The target was 50S ribosomal protein L29 from Bdellovibrionota.

Target sequence: MEDAKYLSKEDKAKMEALKKELEVLKAEHKDFAKNKGGLTPEQRETWRVNSQRTNQVHIEIKDLRHKNILEAGK

Starting nanobody (VHH), numbered sequentially along the chain: EVQLAESGGGLVEPGGSLRLSCAASGRTISTYYMGWGRQAPGKQRELVATISLNGRAYYVDSVKGRFTISRDNAKNTVYLQMNSLKPEDTAVYYCNADDVYSDSPEGGSWGQGTQVTVSS

Computed backbone of the complex, before any changes:
């Protein structure tokens, strides 16, 4: 893997967990989007929360990548 | 597509300071990780400082304490304050823009660069 140079085993495990979570969130997003016009108010709120978490996961992945690229040096 | 225009490079004596600016256009930088890389003669271009969309900064060890990256989203601009410059800092400095929501593991767009030369 091109990002095998992590600062720690904990950072590597965290990155892998975030990427797994992102895949789940993407699948849930596709399901919501497929039924956009038929969602209940509760389902629309769940989709909103899912979208917020998706955005946050993207941020966490980028933060971890930048930390490891710049602070690891190698 | 985001377009990046760097400015503020020049010739400076060791120990001096320069402030680089990167004016972005075409897109707002509000969802971008912004950064500065540099390429010295005969070397690969490398990121030296990045700043997240919410202002968290990362630096390589060789510039920590001397360089400060900052962003002004209202002006769509990113800055690099470079203090205590050394001859080893001589390079072309490039602005980088990487959309946080992109799935690409590769780093975004680069500008045309501005030359920084540190010499007596």
């Amino acid at each position: 893997m091109e990002d095998a140079k992590y600062l720690s085993k904990e950072d590597k495990a965290k990155m892998e967990a975030l990427k797994k979570e992102l895949e789940v969130l993407k699948a849930e997003h596709k399901d919501f989007a497929k039924n956009k016009g038929g969602l209940t108010p509760e389902q629309r709120e769940t989709w909103r929360v899912n979208s917020q978490r998706t955005n946050q996961v993207h941020i966490e992945i980028k933060d971890l990548r930048h930390k490891n690229i710049l602070e690891a040096g190698k | 597509e985001v377009q990046l225009a760097e400015s503020g490079g020049g010739l400076v004596e060791p120990g001096g300071s320069l402030r680089l600016s990167c004016a972005a256009s075409g897109r707002t930088i509000s969802t971008y990780y912004m950064g500065w890389g540099r390429q010295a003669p005969g070397k690969q271009r490398e990121l030296v400082a990045t700043i997240s969309l919410n202002g968290r900064a990362y630096y390589v060890d060789s510039v920590k304490g001397r360089f400060t990256i900052s962003r002004d989203n209202a002006k769509n601009t990113v800055y690099l304050q470079m203090n205590s410059l050394k001859p080893e800092d001589t390079a072309v400095y490039y602005c980088n823009a990487d959309d946080v929501y992109s799935d690409s593991p590769e780093g975004g767009s680069w500008g045309q660069g501005t030359q920084v030369t540190v010499s007596s």

Nothing was assayed, so every structure and every effect on binding is a model's prediction.

The first step made two swaps in the binder's CDR3, Y101D and D103N, and predicted binding was far weaker. Y101 had rested against the target's N55 and H58, and D103 had formed a salt bridge with target K26. The variant could not be placed reliably on the target. Losing the ring, the charge pair or both may have been responsible, and the starting design remained the baseline.

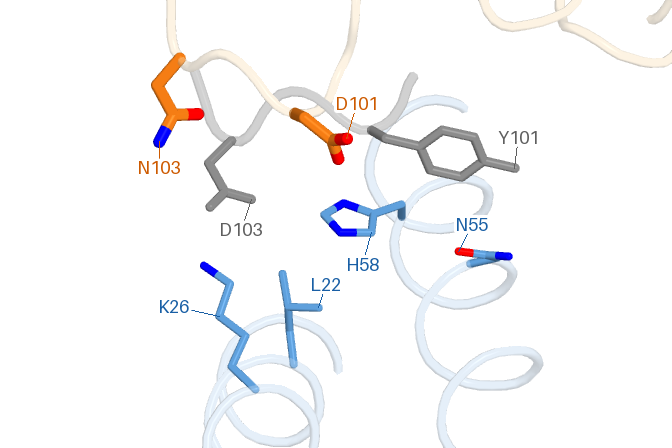
Y101D and D103N overlaid on the earlier pose, with old side chains in gray, new ones in orange, and target L22, K26, N55 and H58 in blue. Each close-up shows one of several predicted models, with close polar atoms joined by dashes; the text goes by what most predictions agree on, which may be fewer bonds.

Y33K, in CDR1, came out far behind in the prediction. The tyrosine had lain against target K62, D63 and H66, with hydrogen bonds to D63 and the backbone of I59. With lysine, the model found no convincing binding mode. A flexible, positive side chain was probably a poor substitute for a ring, especially beside the target's K62.

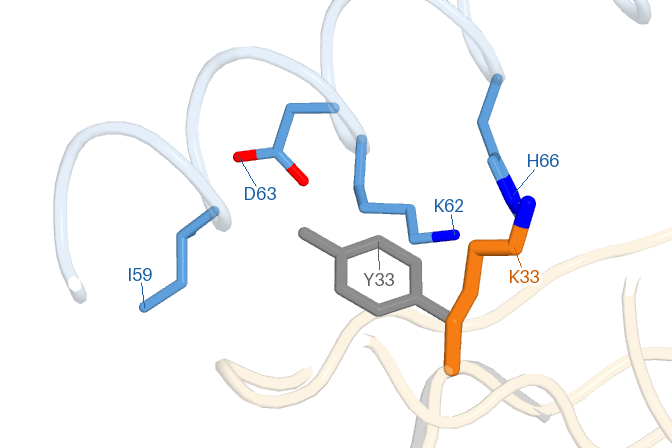
Y33K superimposed on the earlier pose, with target I59, K62, D63 and H66.

The CDR2 swap T50L was predicted to destabilize the complex severely. T50 had touched target H66 and L70 and hydrogen-bonded to the histidine. Leucine is bulkier and has no hydroxyl, so crowding or the lost polar group could have mattered, although there was no trustworthy pose in which to check.

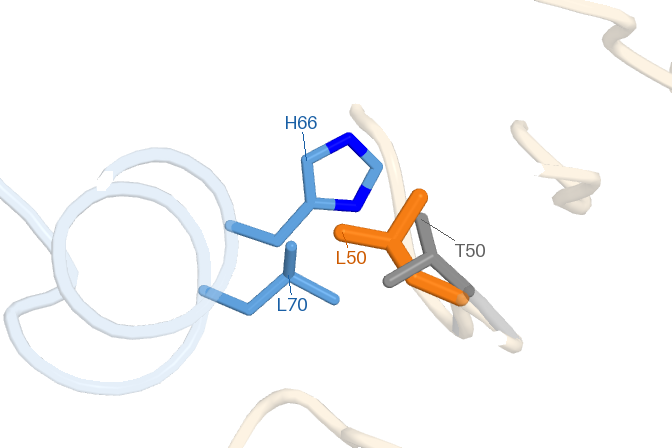
T50L set onto the earlier pose beside target H66 and L70.

Next, R56H in CDR2 was paired with V100D in CDR3, giving what was expected to be a much weaker binder. R56 had made a salt bridge with target D63, while V100 had sat against target I59 and K62. Histidine is mostly neutral and aspartate is ill suited to a hydrophobic neighbour, so either swap might explain why the variant's placement became uncertain.

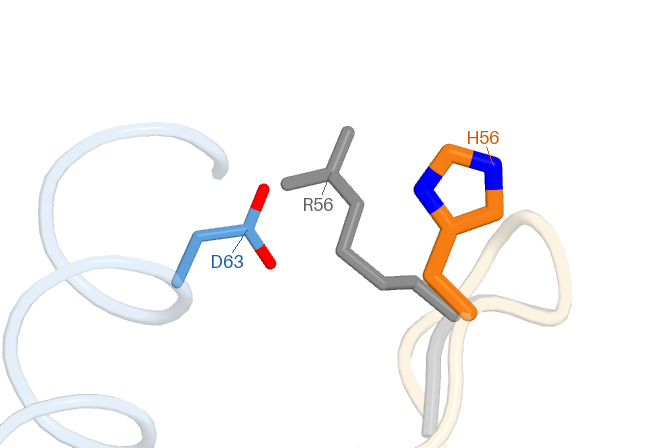
R56H overlaid on the earlier pose, with target D63.

With D99Y, in CDR3, predicted binding was stronger. Both side chains only grazed target K62. Nearby, the binder's D98 gained packing against that lysine while V100 lost it. These small shifts did not clearly explain the gain, which may have reflected an indirect effect on the loop. D99Y was carried into the baseline.

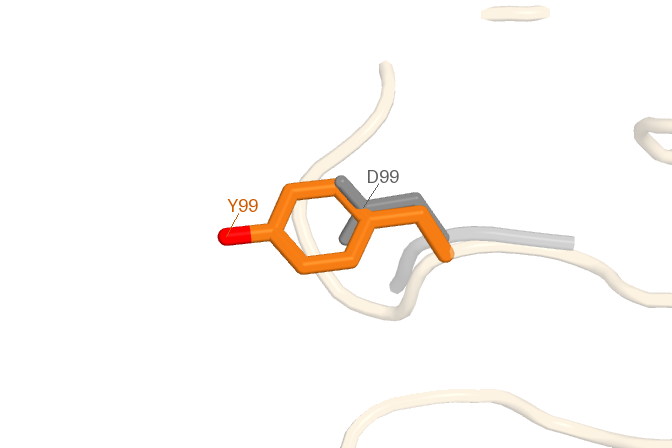
D99Y, with no target residue close enough to be drawn.

Y59P, in the binder's CDR2, was predicted to diminish binding and was dropped. Tyrosine and proline alike made only glancing contact with target L70, so the interface offered no explanation. Proline restricts the backbone and lacks an amide hydrogen, and it may have disturbed the nanobody's own structure.

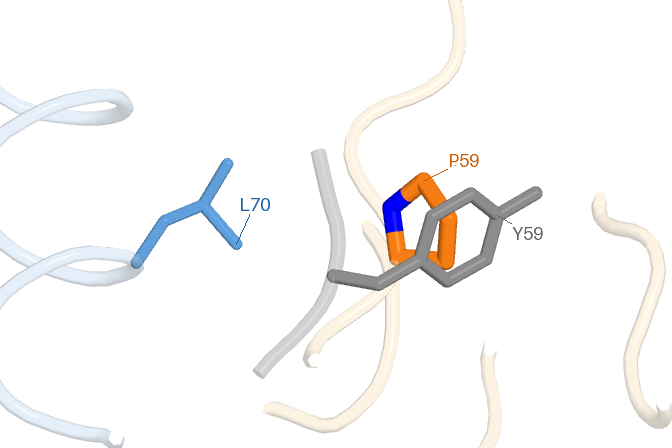
The binder's Y59P beside target L70.

The following step combined D98S and S102D in CDR3, and it came out behind in the prediction. D98 had both packed against target K62 and formed a salt bridge with it, whereas serine offered just a hydrogen bond. At binder position 102, aspartate kept the backbone hydrogen bond to K62 but lost the side-chain one. Thinner contact around this lysine was a plausible cause, though the two swaps could not be separated.

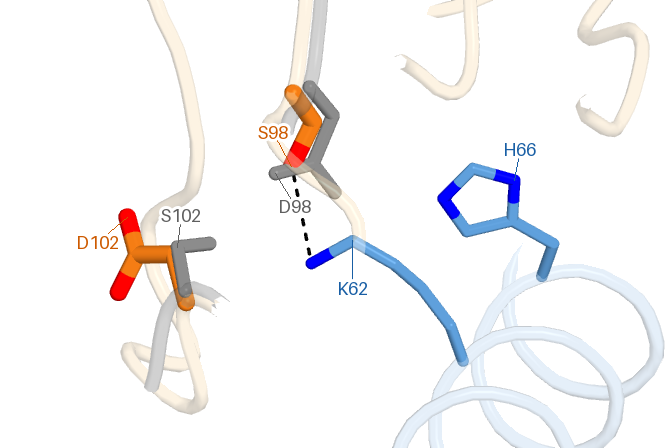
D98S and S102D with target K62 and H66.

S102D was then tried alongside Y33F, and the pair was predicted to boost binding. F33 gave up the tyrosine's hydrogen bonds but nestled against target I59, K62, D63 and H66, while D102 again kept only the backbone bond to K62. Elsewhere, binder L47 picked up target L70, L53 met target I59, and binder Y58 gained a hydrogen bond to D63, although T50 lost its bond to H66. The ring at position 33 apparently mattered more than its hydroxyl, but neither swap was tested alone. Both joined the baseline.

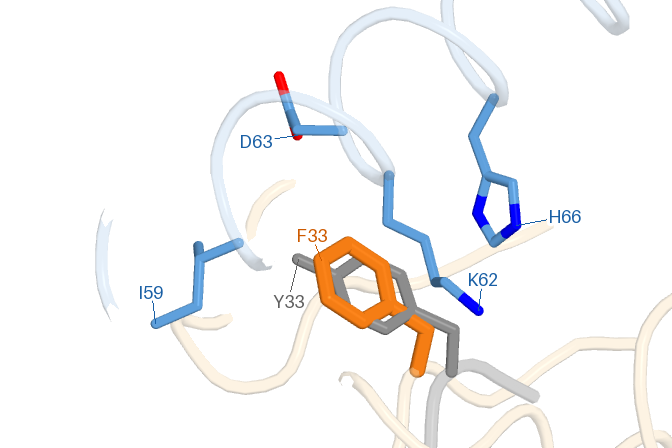
Y33F among target I59, K62, D63 and H66.

F33V together with the CDR2 swap Y58K left predicted binding far weaker. The binder lost two rings at once: F33, with its contacts from target I59 to H66, and Y58, which had spread across target D63, H66, K67, L70 and E71. No dependable pose emerged. Valine may have been too small, or lysine unwelcome near target K67, or both.

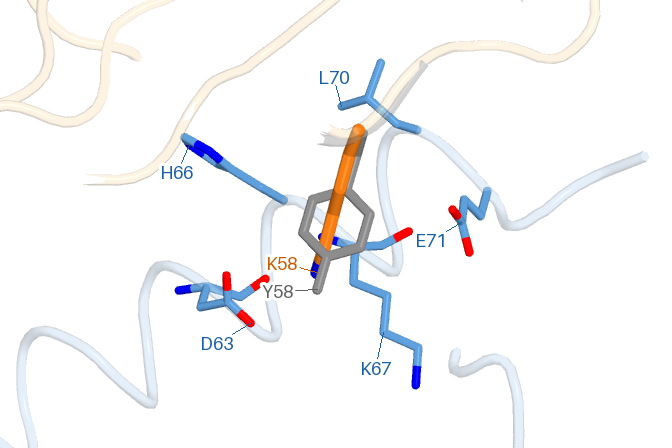
Y58K laid onto the earlier pose, with target D63, H66, K67, L70 and E71.

Y58Q on its own came out about level in the prediction. Glutamine hydrogen-bonded to the backbone of target D63 and kept only K67 from the tyrosine's broad footprint. Meanwhile, the framework residues L47 and V60 reached target I69 and G73, respectively, perhaps making up the difference. A ring seemed dispensable here, but the baseline was unchanged.

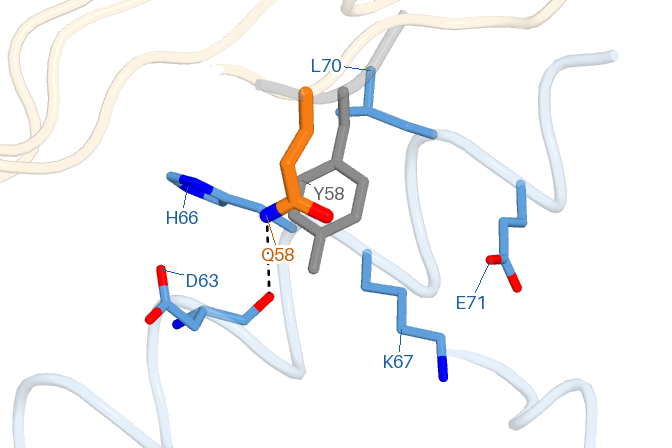
Y58Q facing target D63, H66, K67, L70 and E71.

The combination of Y58R and V100T was predicted to stabilize the complex. R58 formed a salt bridge with target D63 and leaned on K67, while T100 held on to target I59 but let go of target H58. Binder L47, V60 and D98 added contacts with target I69, G73 and H66, respectively, and Y101 lost a hydrogen bond to target N55. The new charge pair was an appealing explanation, though the threonine's share was unknown. Both swaps were carried forward.

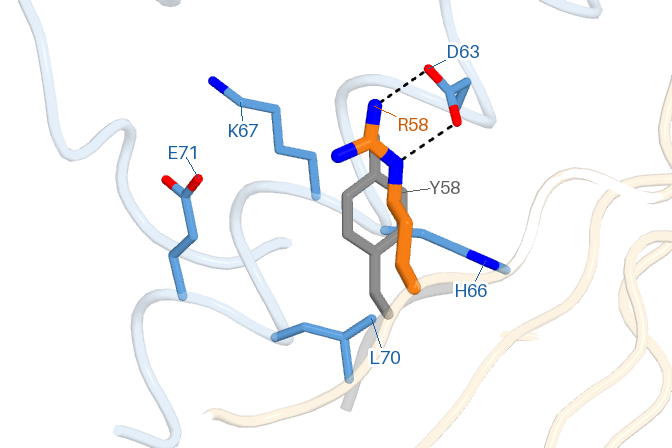
Y58R with target D63, H66, K67, L70 and E71.

A variant bearing F33L and Y101E fell far behind this baseline in the prediction. F33 had covered target I59, K62, D63 and H66, and Y101 had lain on target N55 and H58. Without them, the model could not settle on a binding mode. Losing flat aromatic surface against the helix was a likely cause, at either site or both.

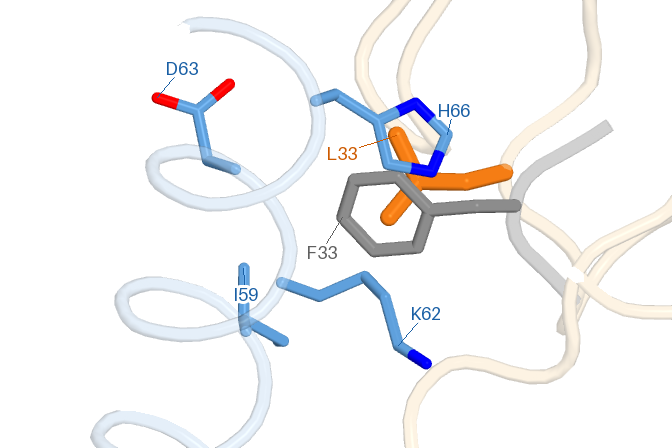
F33L near target I59, K62, D63 and H66.

F33W was expected to make a weaker binder. Tryptophan still contacted target K62, D63 and H66, but no longer I59. Binder T50 and V60 lost their packing with target L70 and G73, D102 lost its backbone bond to K62, and R58 came close to the like charge of target K67. The larger ring seemed to shift the whole nanobody, suggesting that size mattered here as well as aromaticity.

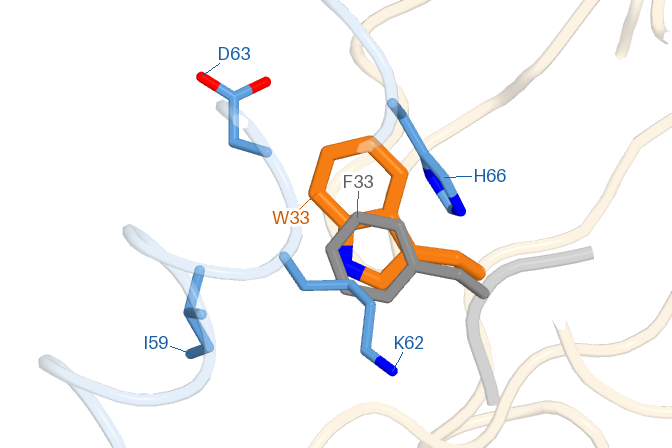
F33W against target I59, K62, D63 and H66.

After D98Q, predicted binding was essentially unchanged. Glutamine kept the hydrogen bond to target H66 but lost the salt bridge with K62 and the packing against both. Binder D102 gained a backbone hydrogen bond with target H58 and D103 touched target L22, while L47 left target L70. The salt bridge therefore looked replaceable, possibly because the loop found other contacts. The baseline retained D98.

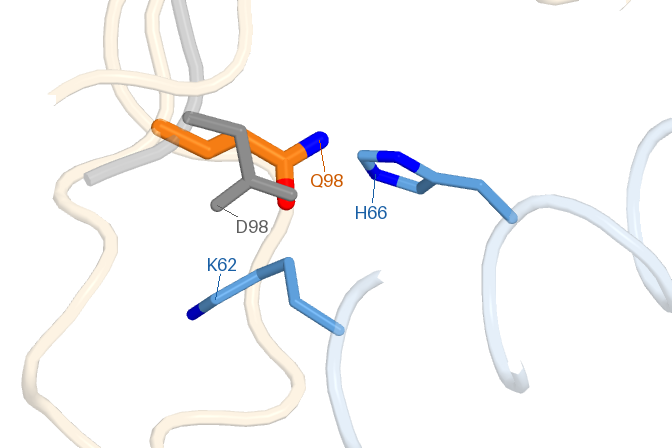
D98Q with target K62 and H66.

R58K and D102N, made together, were predicted to diminish binding sharply. R58 had paired with target D63 and rested on K67, and D102 had bonded to target K62 through the backbone. The variant had no reliable pose, and the old contacts did not readily explain so large an effect from such conservative swaps. Lysine may not have reproduced arginine's hydrogen-bonding geometry, but the asparagine could also have contributed.

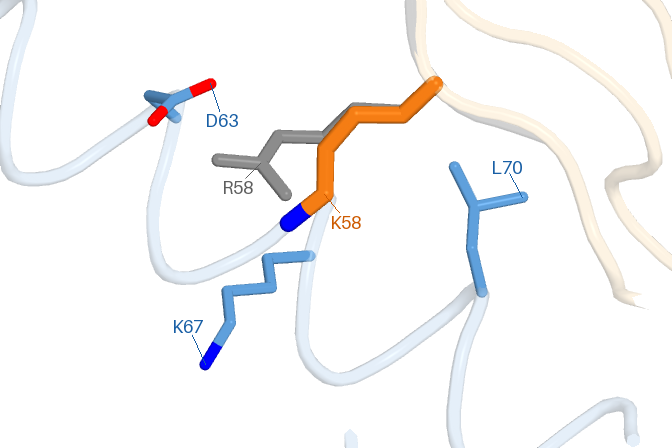
R58K superimposed on the earlier pose, with target D63, K67 and L70.

L53V in CDR2 and D103S in CDR3 made little difference to predicted binding, and neither was kept. Valine touched target I59 as leucine had. S103 gave up the salt bridge with target K26 and made a backbone hydrogen bond with target R65 instead, suggesting that this charge pair, too, could be traded away.

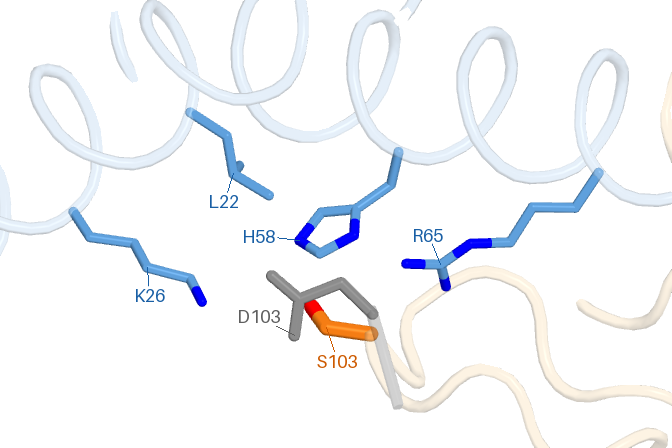
D103S with target L22, K26, H58 and R65.

N96R, at the start of CDR3, roughly tied with the baseline in the prediction. Asparagine had made no persistent contact with the target, whereas arginine reached far enough to hydrogen-bond to its H66. The cost of ordering a long, charged side chain may have offset the new bond. The swap was not adopted.

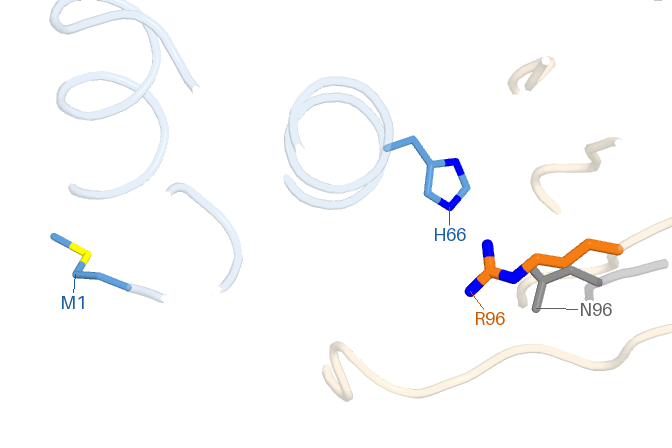
N96R with target M1 and H66.

Pairing F33N with the CDR3 swap S104D was predicted to destabilize the complex greatly. A small polar side chain replaced the ring that had spanned target I59, K62, D63 and H66, and a charge appeared where S104 had made a backbone hydrogen bond with target R65. The model could not position this variant with any certainty. That fitted the other non-aromatic swaps at position 33, although S104D may have played a part.

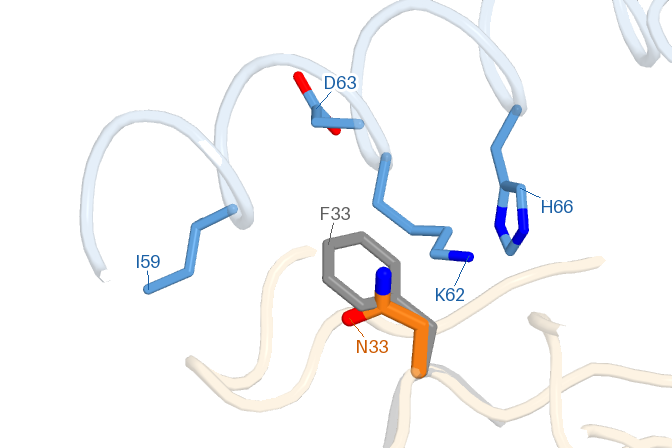
F33N overlaid on the earlier pose, with target I59, K62, D63 and H66.

With L53Y, predicted binding was weaker. Tyrosine kept the leucine's contact with target I59, but binder F33 lost its own contact with that residue, L47 came off target L70, and D98 stopped packing against target H66. As with tryptophan at position 33, extra bulk appeared to preserve local contact at the expense of the wider fit.

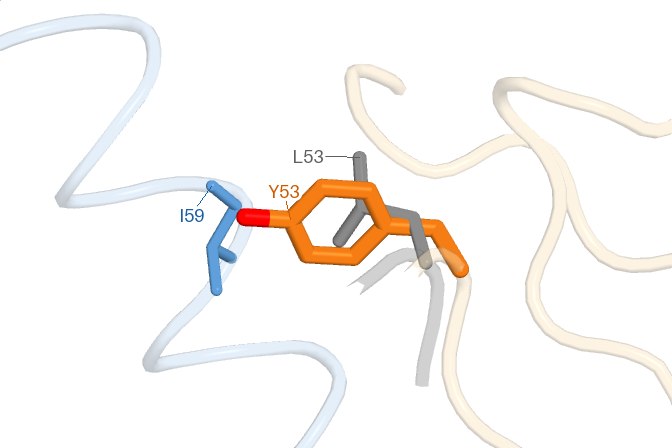
L53Y beside target I59.

The best design overall carried Y33F, Y58R, D99Y, V100T and S102D. It was expected to be a far stronger binder than the starting nanobody, and its interface was modelled with confidence.

Final sequence: EVQLAESGGGLVEPGGSLRLSCAASGRTISTYFMGWGRQAPGKQRELVATISLNGRARYVDSVKGRFTISRDNAKNTVYLQMNSLKPEDTAVYYCNADYTYDDSPEGGSWGQGTQVTVSS

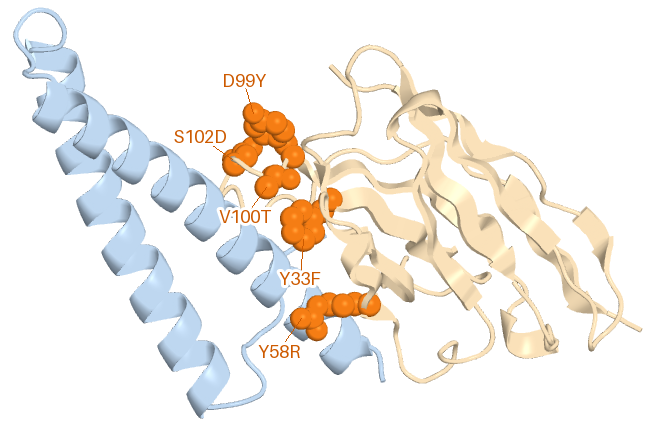
The whole final complex, with the target in pale blue, the binder in pale orange, and side chains that differ from the start as orange spheres.

Taken together, the predictions favored a binder that fitted closely along the target's helical face from N55 to G73, centred on I59, K62, D63 and H66. Against those four residues they preferred a single aromatic ring at binder position 33, with phenylalanine in the best design. That design met target D63 with two arginines, R56 and R58, and covered the target's hydrophobic I59, I69 and L70 with modestly sized side chains: L47, T50, L53, V60 and T100. At the edge, binder D61 paired with target K74, a contact that no swap tested.

In CDR3, the predictions favored tyrosine over aspartate at 99, and the best design kept Y101 against target N55 and H58, along with backbone hydrogen bonds to target K62 and R65. Binder position 98 accepted aspartate or glutamine, both reaching target H66, and the salt bridges from D98 and D103 appeared exchangeable for other contacts.

The clearest things to avoid in the binder, each isolated by a single swap, were lysine or tryptophan at 33, leucine at 50, tyrosine at 53 and proline at 59. With less certainty, because they came only in pairs, the predictions also disfavored smaller non-aromatic residues at 33, histidine at 56, lysine at 58, serine at 98, and acidic side chains at 100 or 101.